A nanobody against the CBM6 domain of xylanase Z

The target is the CBM6 domain of endo-1,4-beta-xylanase Z from Acetivibrio thermocellus.

Target sequence: TRIEAEDYDGINSSSIEIIGVPPEGGRGIGYITSGDYLVYKSIDFGNGATSFKAKVANANTSNIELRLNGPNGTLIGTLSVKSTGDWNTYEEQTCSISKVTGINDLYLVFKGPVNIDWFTFG

Starting nanobody, numbered sequentially along the chain: EVQLVESGGGVVQPGGSLRLSCAASGFEFSYKMLYWYRQAAGIERELIATINHVGITSYVDSVKGRFTISRDNSENTMYLQMNSLRAEDTGLYYCARRSGNQDQFLYWGQGTLVTVSS

Co-folded model of the target and the binder:
Amino acid sequence: TRIEAEDYDGINSSSIEIIGVPPEGGRGIGYITSGDYLVYKSIDFGNGATSFKAKVANANTSNIELRLNGPNGTLIGTLSVKSTGDWNTYEEQTCSISKVTGINDLYLVFKGPVNIDWFTFG
Amino acid sequence: EVQLVESGGGVVQPGGSLRLSCAASGFEFSYKMLYWYRQAAGIERELIATINHVGITSYVDSVKGRFTISRDNSENTMYLQMNSLRAEDTGLYYCARRSGNQDQFLYWGQGTLVTVSS
């Protein structure tokens, strides 16, 4: 159920890179700017997912919008990313989402910078 | 150690062409966004072209249609094909990458000189 952030199927960004994530050997997504999005196709939400959790680092704050089937598709939730102190200190952060069932394409639409290692639905 | 080594510079007449190379080592080349900058005498370095890790490119207006940035991840090499060169293209050309720590610092090559003489 854990989805690595770097395993996206689509990308809309002029600035994103795959970055190293502490401890050494981990990988994630960084250099995200507002308006960027990543696409994860054919995500199976099963009989219902109601939460989103991501492993993130952020010296400031930002938001990640969770949308289905398009960058302007159905908004199912927003992770209000809280500061973790710097760009290399990762914490798990969680938000509630609208109940989602079945197979959908997931769009992570970024409304500011964040480094993201992985995420999951629960 | 991160290394970026430019080559391919030289002297060319206006309207001519050059192909610059940037050989990279010491990092995972395929993950990184890469840049070409140039510096004319008395002017700050100017970003001229970018290529991200999936091959999406951008250019400043002064080089659009004349310069083409590309990358070969199997050879850890980035290129700049420069066509229809003009006197104002004269300068020291650098490749660069970001440090990877969300800071503003770039790793730079030593540069390769391009001279377009009229």

All structures here are computed, so every effect on binding is a prediction rather than a measurement.

The first candidate swaps the binder's lysine 32 to tyrosine and glutamine 102 to glycine. Lys32, in CDR1, forms a salt bridge with target Glu17, while Gln102, in CDR3, hydrogen-bonds to target Tyr31 and lies against it and Trp87. Predicted binding is much weaker, and no reliable complex emerges. Losing either the charge pair or the aromatic contacts could be responsible.

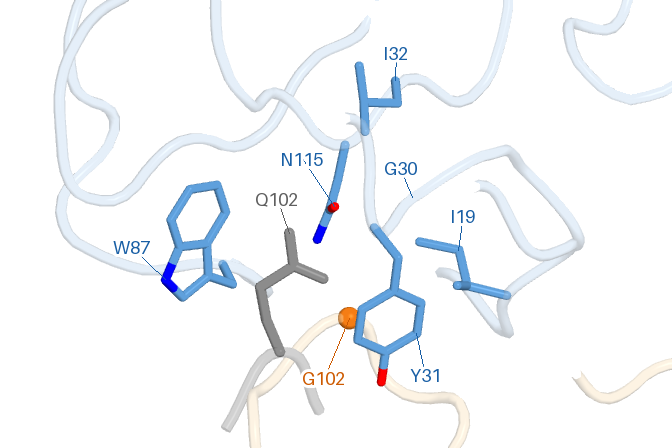
Glutamine 102 to glycine, with the old side chain gray, the new residue orange, and target residues including Tyr31 and Trp87 blue. Throughout, dashed lines are the polar contacts of just the one model drawn; the text follows the consensus of the predictions, so the two can differ.

The next swap is methionine 33 to lysine, in CDR1, where the methionine touches target Ser14 and Glu17. It is predicted to be beneficial and enters the parent sequence. Lys33 keeps a backbone hydrogen bond to Glu17 and adds a bond to the backbone of Ser14. A positive side chain probably suits this polar, acidic patch.

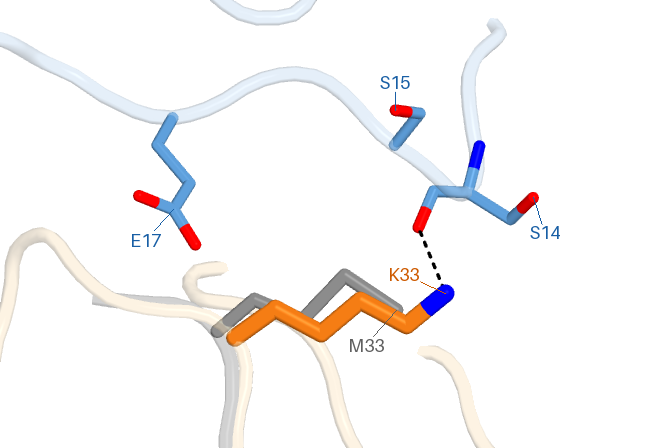
Methionine 33 to lysine, beside target Ser14, Ser15 and Glu17.

Four swaps follow: tyrosine 31 to leucine, lysine 33 to methionine, valine 54 to leucine and glutamine 102 to glycine. Binder Tyr31 contacts target Ile18 and Arg27, Lys33 meets Ser14 and Glu17, Val54 touches Ile11, and Gln102 reaches target Tyr31 and Trp87. The modelled interaction probably gets weaker. Neither leucine makes much contact, and binder Lys32 loses its salt bridge, which may outweigh new contacts at target Ser14.

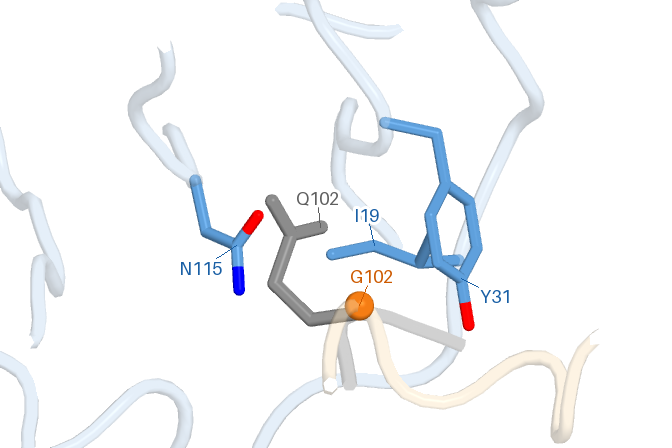
Glutamine 102 to glycine near target Tyr31 and Asn115, with the old binder overlaid on the new pose.

Another candidate changes asparagine 52 to serine, histidine 53 to isoleucine and valine 54 to isoleucine in CDR2, plus aspartate 103 to proline in CDR3. On the target, the asparagine bonds to Ser13, the histidine to Tyr8 and Ile16, and the aspartate's backbone to Tyr31, while the valine touches Ile11. Together the swaps are predicted to boost binding, and all are carried forward. Ile53 rests against target Ile11, Ile16 and Glu17, Ile54 against Ile11, and both Ser52 and Ile56 against Ser14. Nonpolar packing appears to repay the lost hydrogen bonds, though no single swap can take the credit.

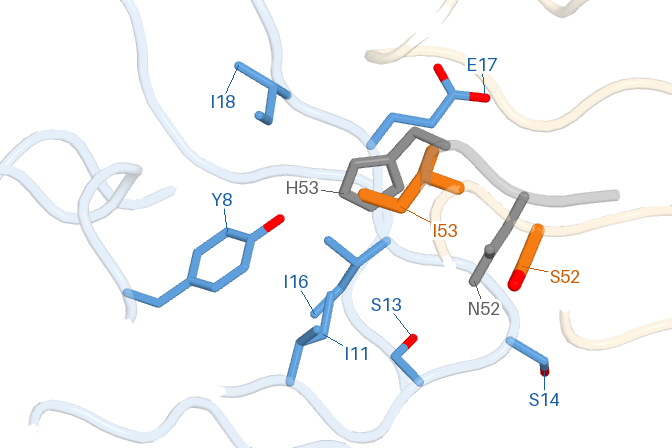
Histidine 53 to isoleucine and asparagine 52 to serine, near target Ile11, Ser14 and Ile16.

Next come lysine 32 to tyrosine, serine 52 to asparagine, isoleucine 54 to valine and leucine 106 to isoleucine. The first three contact target Glu17, Ser14 and Ile11 respectively, whereas Leu106 has no lasting partner. This candidate is expected to be a much weaker binder. It finds no convincing placement, perhaps because tyrosine again removes the charge facing Glu17.

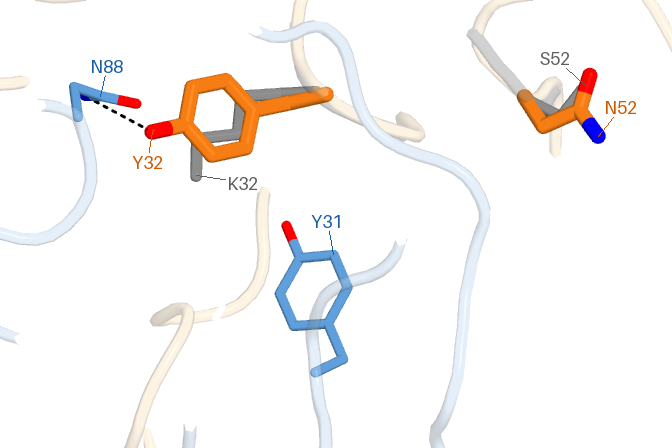
Lysine 32 to tyrosine and serine 52 to asparagine, with target Tyr31 and Asn88 and the old binder overlaid on the new pose.

Tyrosine 31 to arginine is then combined with isoleucine 53 to histidine, asparagine 101 to serine and glutamine 102 to proline. On the target, the tyrosine meets Ile18 and Arg27, the isoleucine covers the Ile11 patch, and the CDR3 pair spans Ile19, Gly20, Tyr31, Trp87 and Asn88. Predicted binding is far weaker. With all three loops altered and no dependable structure, the cause cannot be isolated.

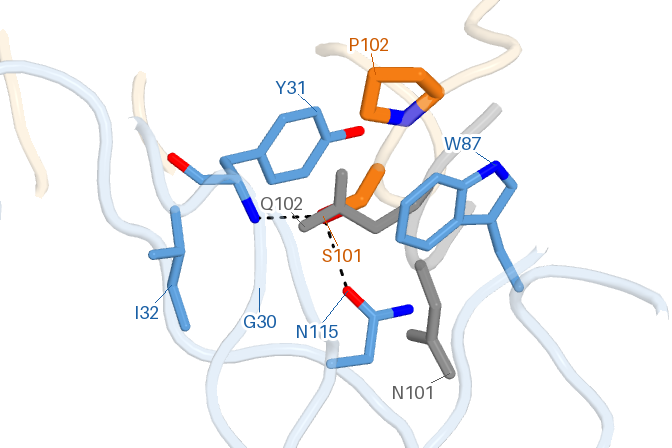
Asparagine 101 to serine and glutamine 102 to proline near target Tyr31 and Trp87, with the old binder superimposed on the new pose.

A single swap, lysine 32 to arginine, alters a salt-bridge partner of target Glu17. It is predicted to be neutral, and the parent sequence keeps lysine. Arginine preserves the bridge, although binder Lys33 and Arg98 lose some contact with Glu17. Either positive side chain seems to serve.

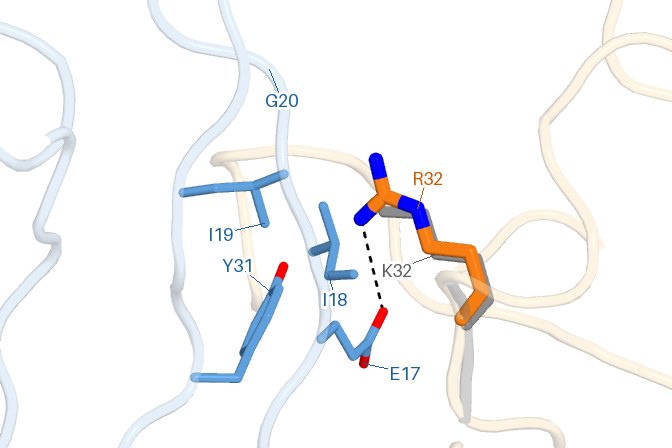
Lysine 32 to arginine, beside target Glu17 and Ile18.

The following candidate carries isoleucine 53 to histidine, isoleucine 54 to leucine, asparagine 101 to serine and glutamine 102 to glycine. Both isoleucines touch target Ile11, Asn101 bonds to target Gly20, Tyr31 and Asn88, and Gln102 leans on target Tyr31 and Trp87. The set is predicted to be strongly deleterious. No trustworthy complex forms, possibly because CDR2 packing and CDR3 contacts are disturbed together.

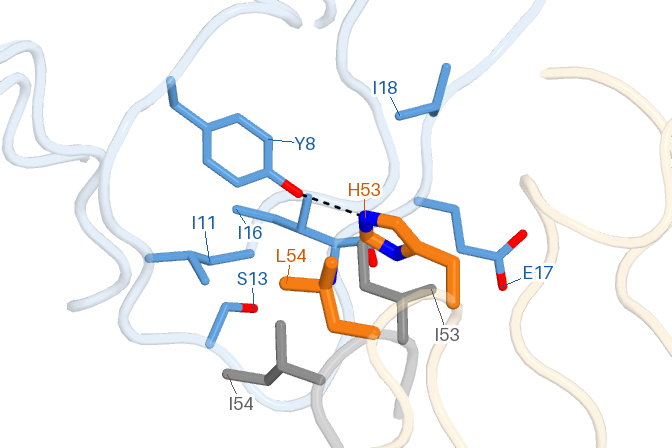
Isoleucine 53 to histidine and isoleucine 54 to leucine, near target Tyr8, Ile11 and Ile16.

Lysine 32 to arginine returns alongside lysine 33 to methionine, serine 52 to asparagine and isoleucine 53 to valine. The old residues cover target Ile11, Ser14, Ile16 and Glu17. The modelled interaction gets weaker. The salt bridge survives, but Met33 lacks the bond to target Ser14, Asn52 bonds to Ser13 instead of touching Ser14, and the shorter Val53 only grazes the target. A looser fit along this stretch is the likely cost.

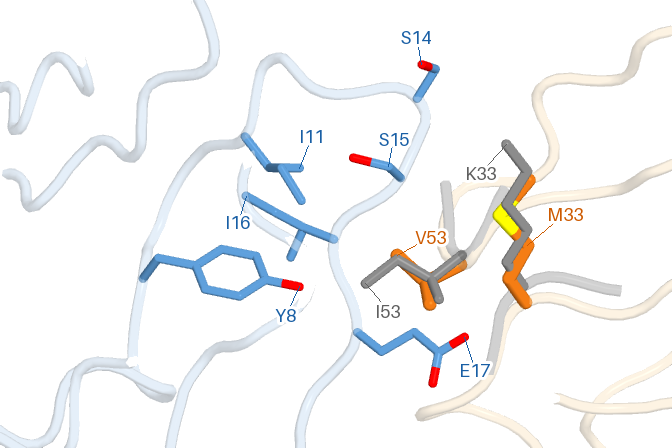
Lysine 33 to methionine and isoleucine 53 to valine, near target Ile11, Ser14 and Glu17.

In CDR3, arginine 98 to phenylalanine is paired with glutamine 102 to tyrosine. Arg98 forms a salt bridge with target Glu17 and bonds to the backbone of Ser15, while Gln102 touches target Tyr31 and Trp87. The pair is predicted to diminish binding. Phe98 merely brushes target Tyr31, and Tyr102 trades the aromatic contacts for a backbone bond to Asn88. The new rings apparently cannot replace the lost charge and packing.

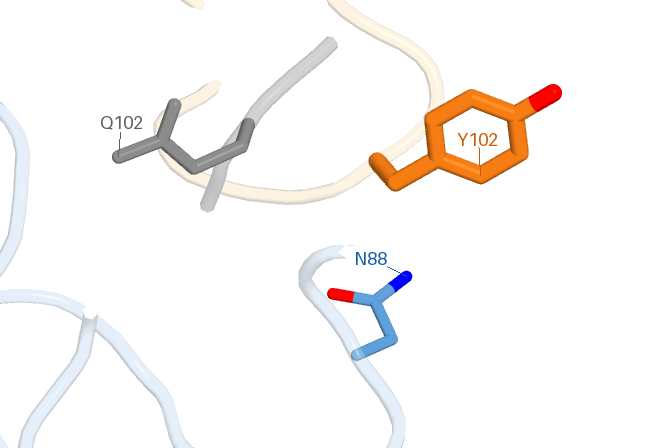
Glutamine 102 to tyrosine near target Asn88, with the old binder overlaid on the new pose.

The next set is tyrosine 31 to arginine, lysine 32 to serine, lysine 33 to methionine and asparagine 101 to serine. The CDR1 residues engage target Ser14, Glu17, Ile18 and Arg27, and the asparagine's partners include Gly20 and Asn88. Predicted binding is much weaker, with no settled arrangement to inspect. Removing both lysines beside Glu17 plausibly contributes.

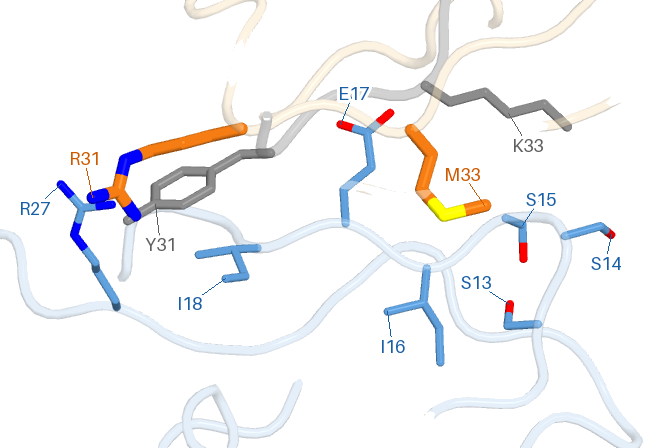
Lysine 33 to methionine and tyrosine 31 to arginine, near target Ser14, Glu17 and Arg27.

Serine 52 to leucine and glycine 100 to aspartate replace two small residues, the first touching target Ser14 and the second bonding through its backbone to target Tyr31. A far weaker binder is expected. Its position on the target is uncertain, but larger side chains may crowd either site.

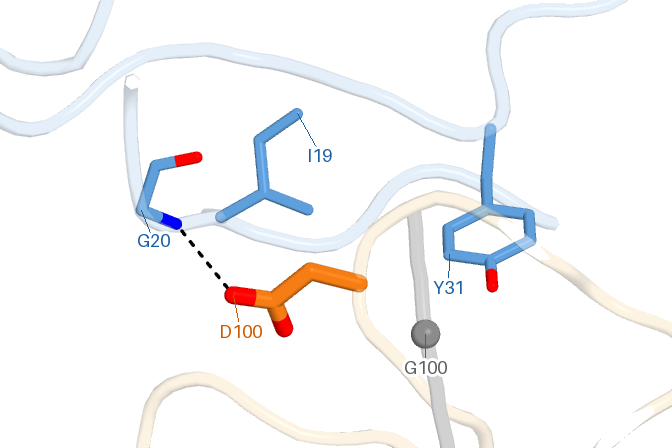
Glycine 100 to aspartate, near target Ile19, Gly20 and Tyr31.

Tyrosine 31 to valine comes with glutamine 102 to methionine. The tyrosine contacts target Ile18 and Arg27, and the glutamine target Tyr31 and Trp87. These swaps are predicted to be deleterious. Met102 keeps the aromatic contacts and Val31 still holds Ile18, but the tyrosine's packing and hydrogen bond with Arg27 disappear. That loss may be decisive, even though binder Glu28 now pairs with Arg27.

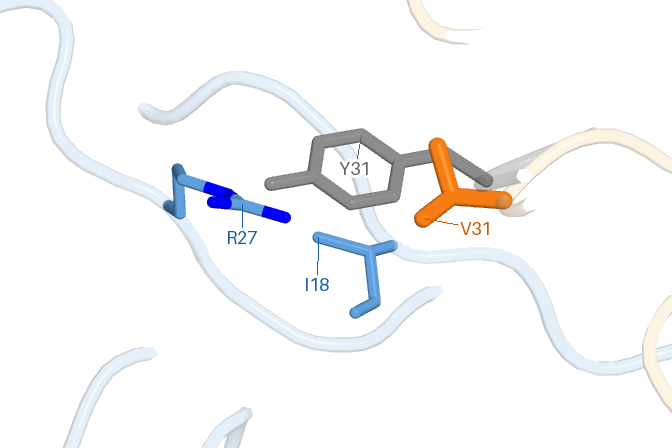
Tyrosine 31 to valine, beside target Ile18 and Arg27.

Another candidate joins lysine 32 to arginine with glutamine 104 to aspartate. The lysine pairs with target Glu17, and the glutamine, in CDR3, only skims target Tyr31. Predicted binding is stronger, and both swaps enter the parent sequence. Arg32 keeps the bridge and bonds to the backbone of target Ile18, while Asp104 lies against target Tyr31 and hydrogen-bonds to it. Since arginine alone makes little difference, the gain probably depends on aspartate, a good hydrogen-bond acceptor, alone or together with Arg32.

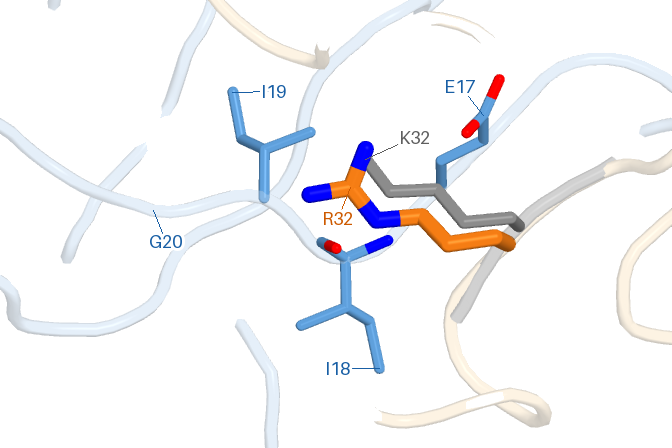
Lysine 32 to arginine, with target Glu17, Ile18, Ile19 and Gly20.

Tyrosine 31 to arginine and glutamine 102 to proline are then tried as a pair. The tyrosine holds target Ile18 and Arg27, and the glutamine meets Trp87 and Asn88. The modelled interaction gets much weaker, leaving no credible complex. Arginine may be repelled by target Arg27, and proline may distort CDR3.

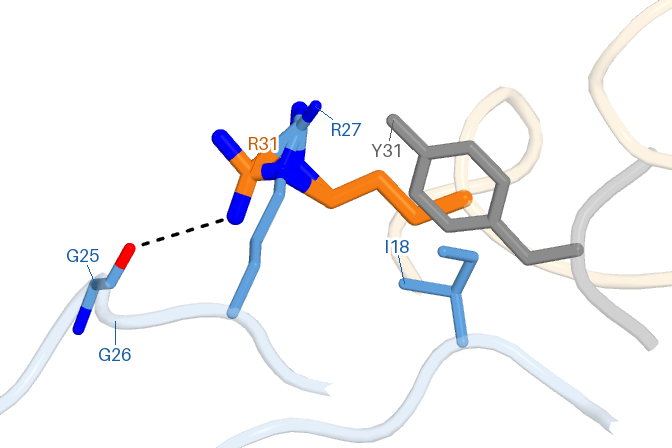
Tyrosine 31 to arginine, near target Ile18 and Arg27.

The best design overall carries Arg32, Lys33, Ser52, Ile53, Ile54, Pro103 and Asp104, and is expected to be a far stronger binder than the starting nanobody.

Final sequence: EVQLVESGGGVVQPGGSLRLSCAASGFEFSYRKLYWYRQAAGIERELIATISIIGITSYVDSVKGRFTISRDNSENTMYLQMNSLRAEDTGLYYCARRSGNQPDFLYWGQGTLVTVSS

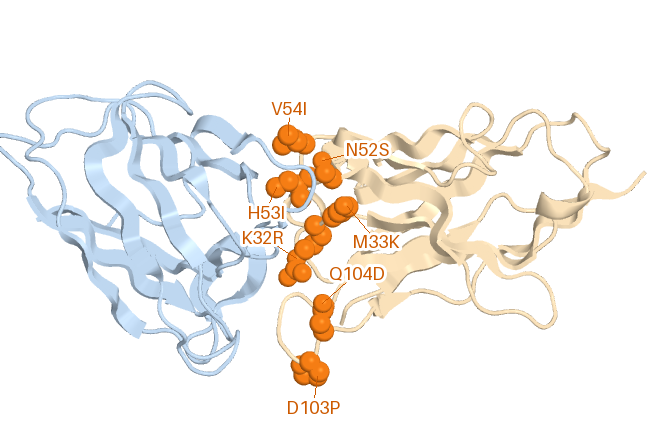
The final complex, with the target pale blue, the binder pale orange, and side chains that differ from the start as orange spheres.

For this target, the predictions favor positive side chains at binder positions 32, 33 and 98, gathered around target Glu17, and a tyrosine at 31 spanning target Ile18 and Arg27. In CDR2 they favor a small residue at 52 beside target Ser14, with isoleucines at 53 and 54 over the target's Ile11 and Ile16 patch. In CDR3 they favor Gly100 and Asp104 at target Tyr31, Asn101 at target Gly20, and Gln102 against target Trp87.

They argue against removing the charges around Glu17, replacing binder Tyr31, enlarging positions 52 and 100, or putting glycine or proline at 102. These warnings come from combined swaps, so each is less certain on its own.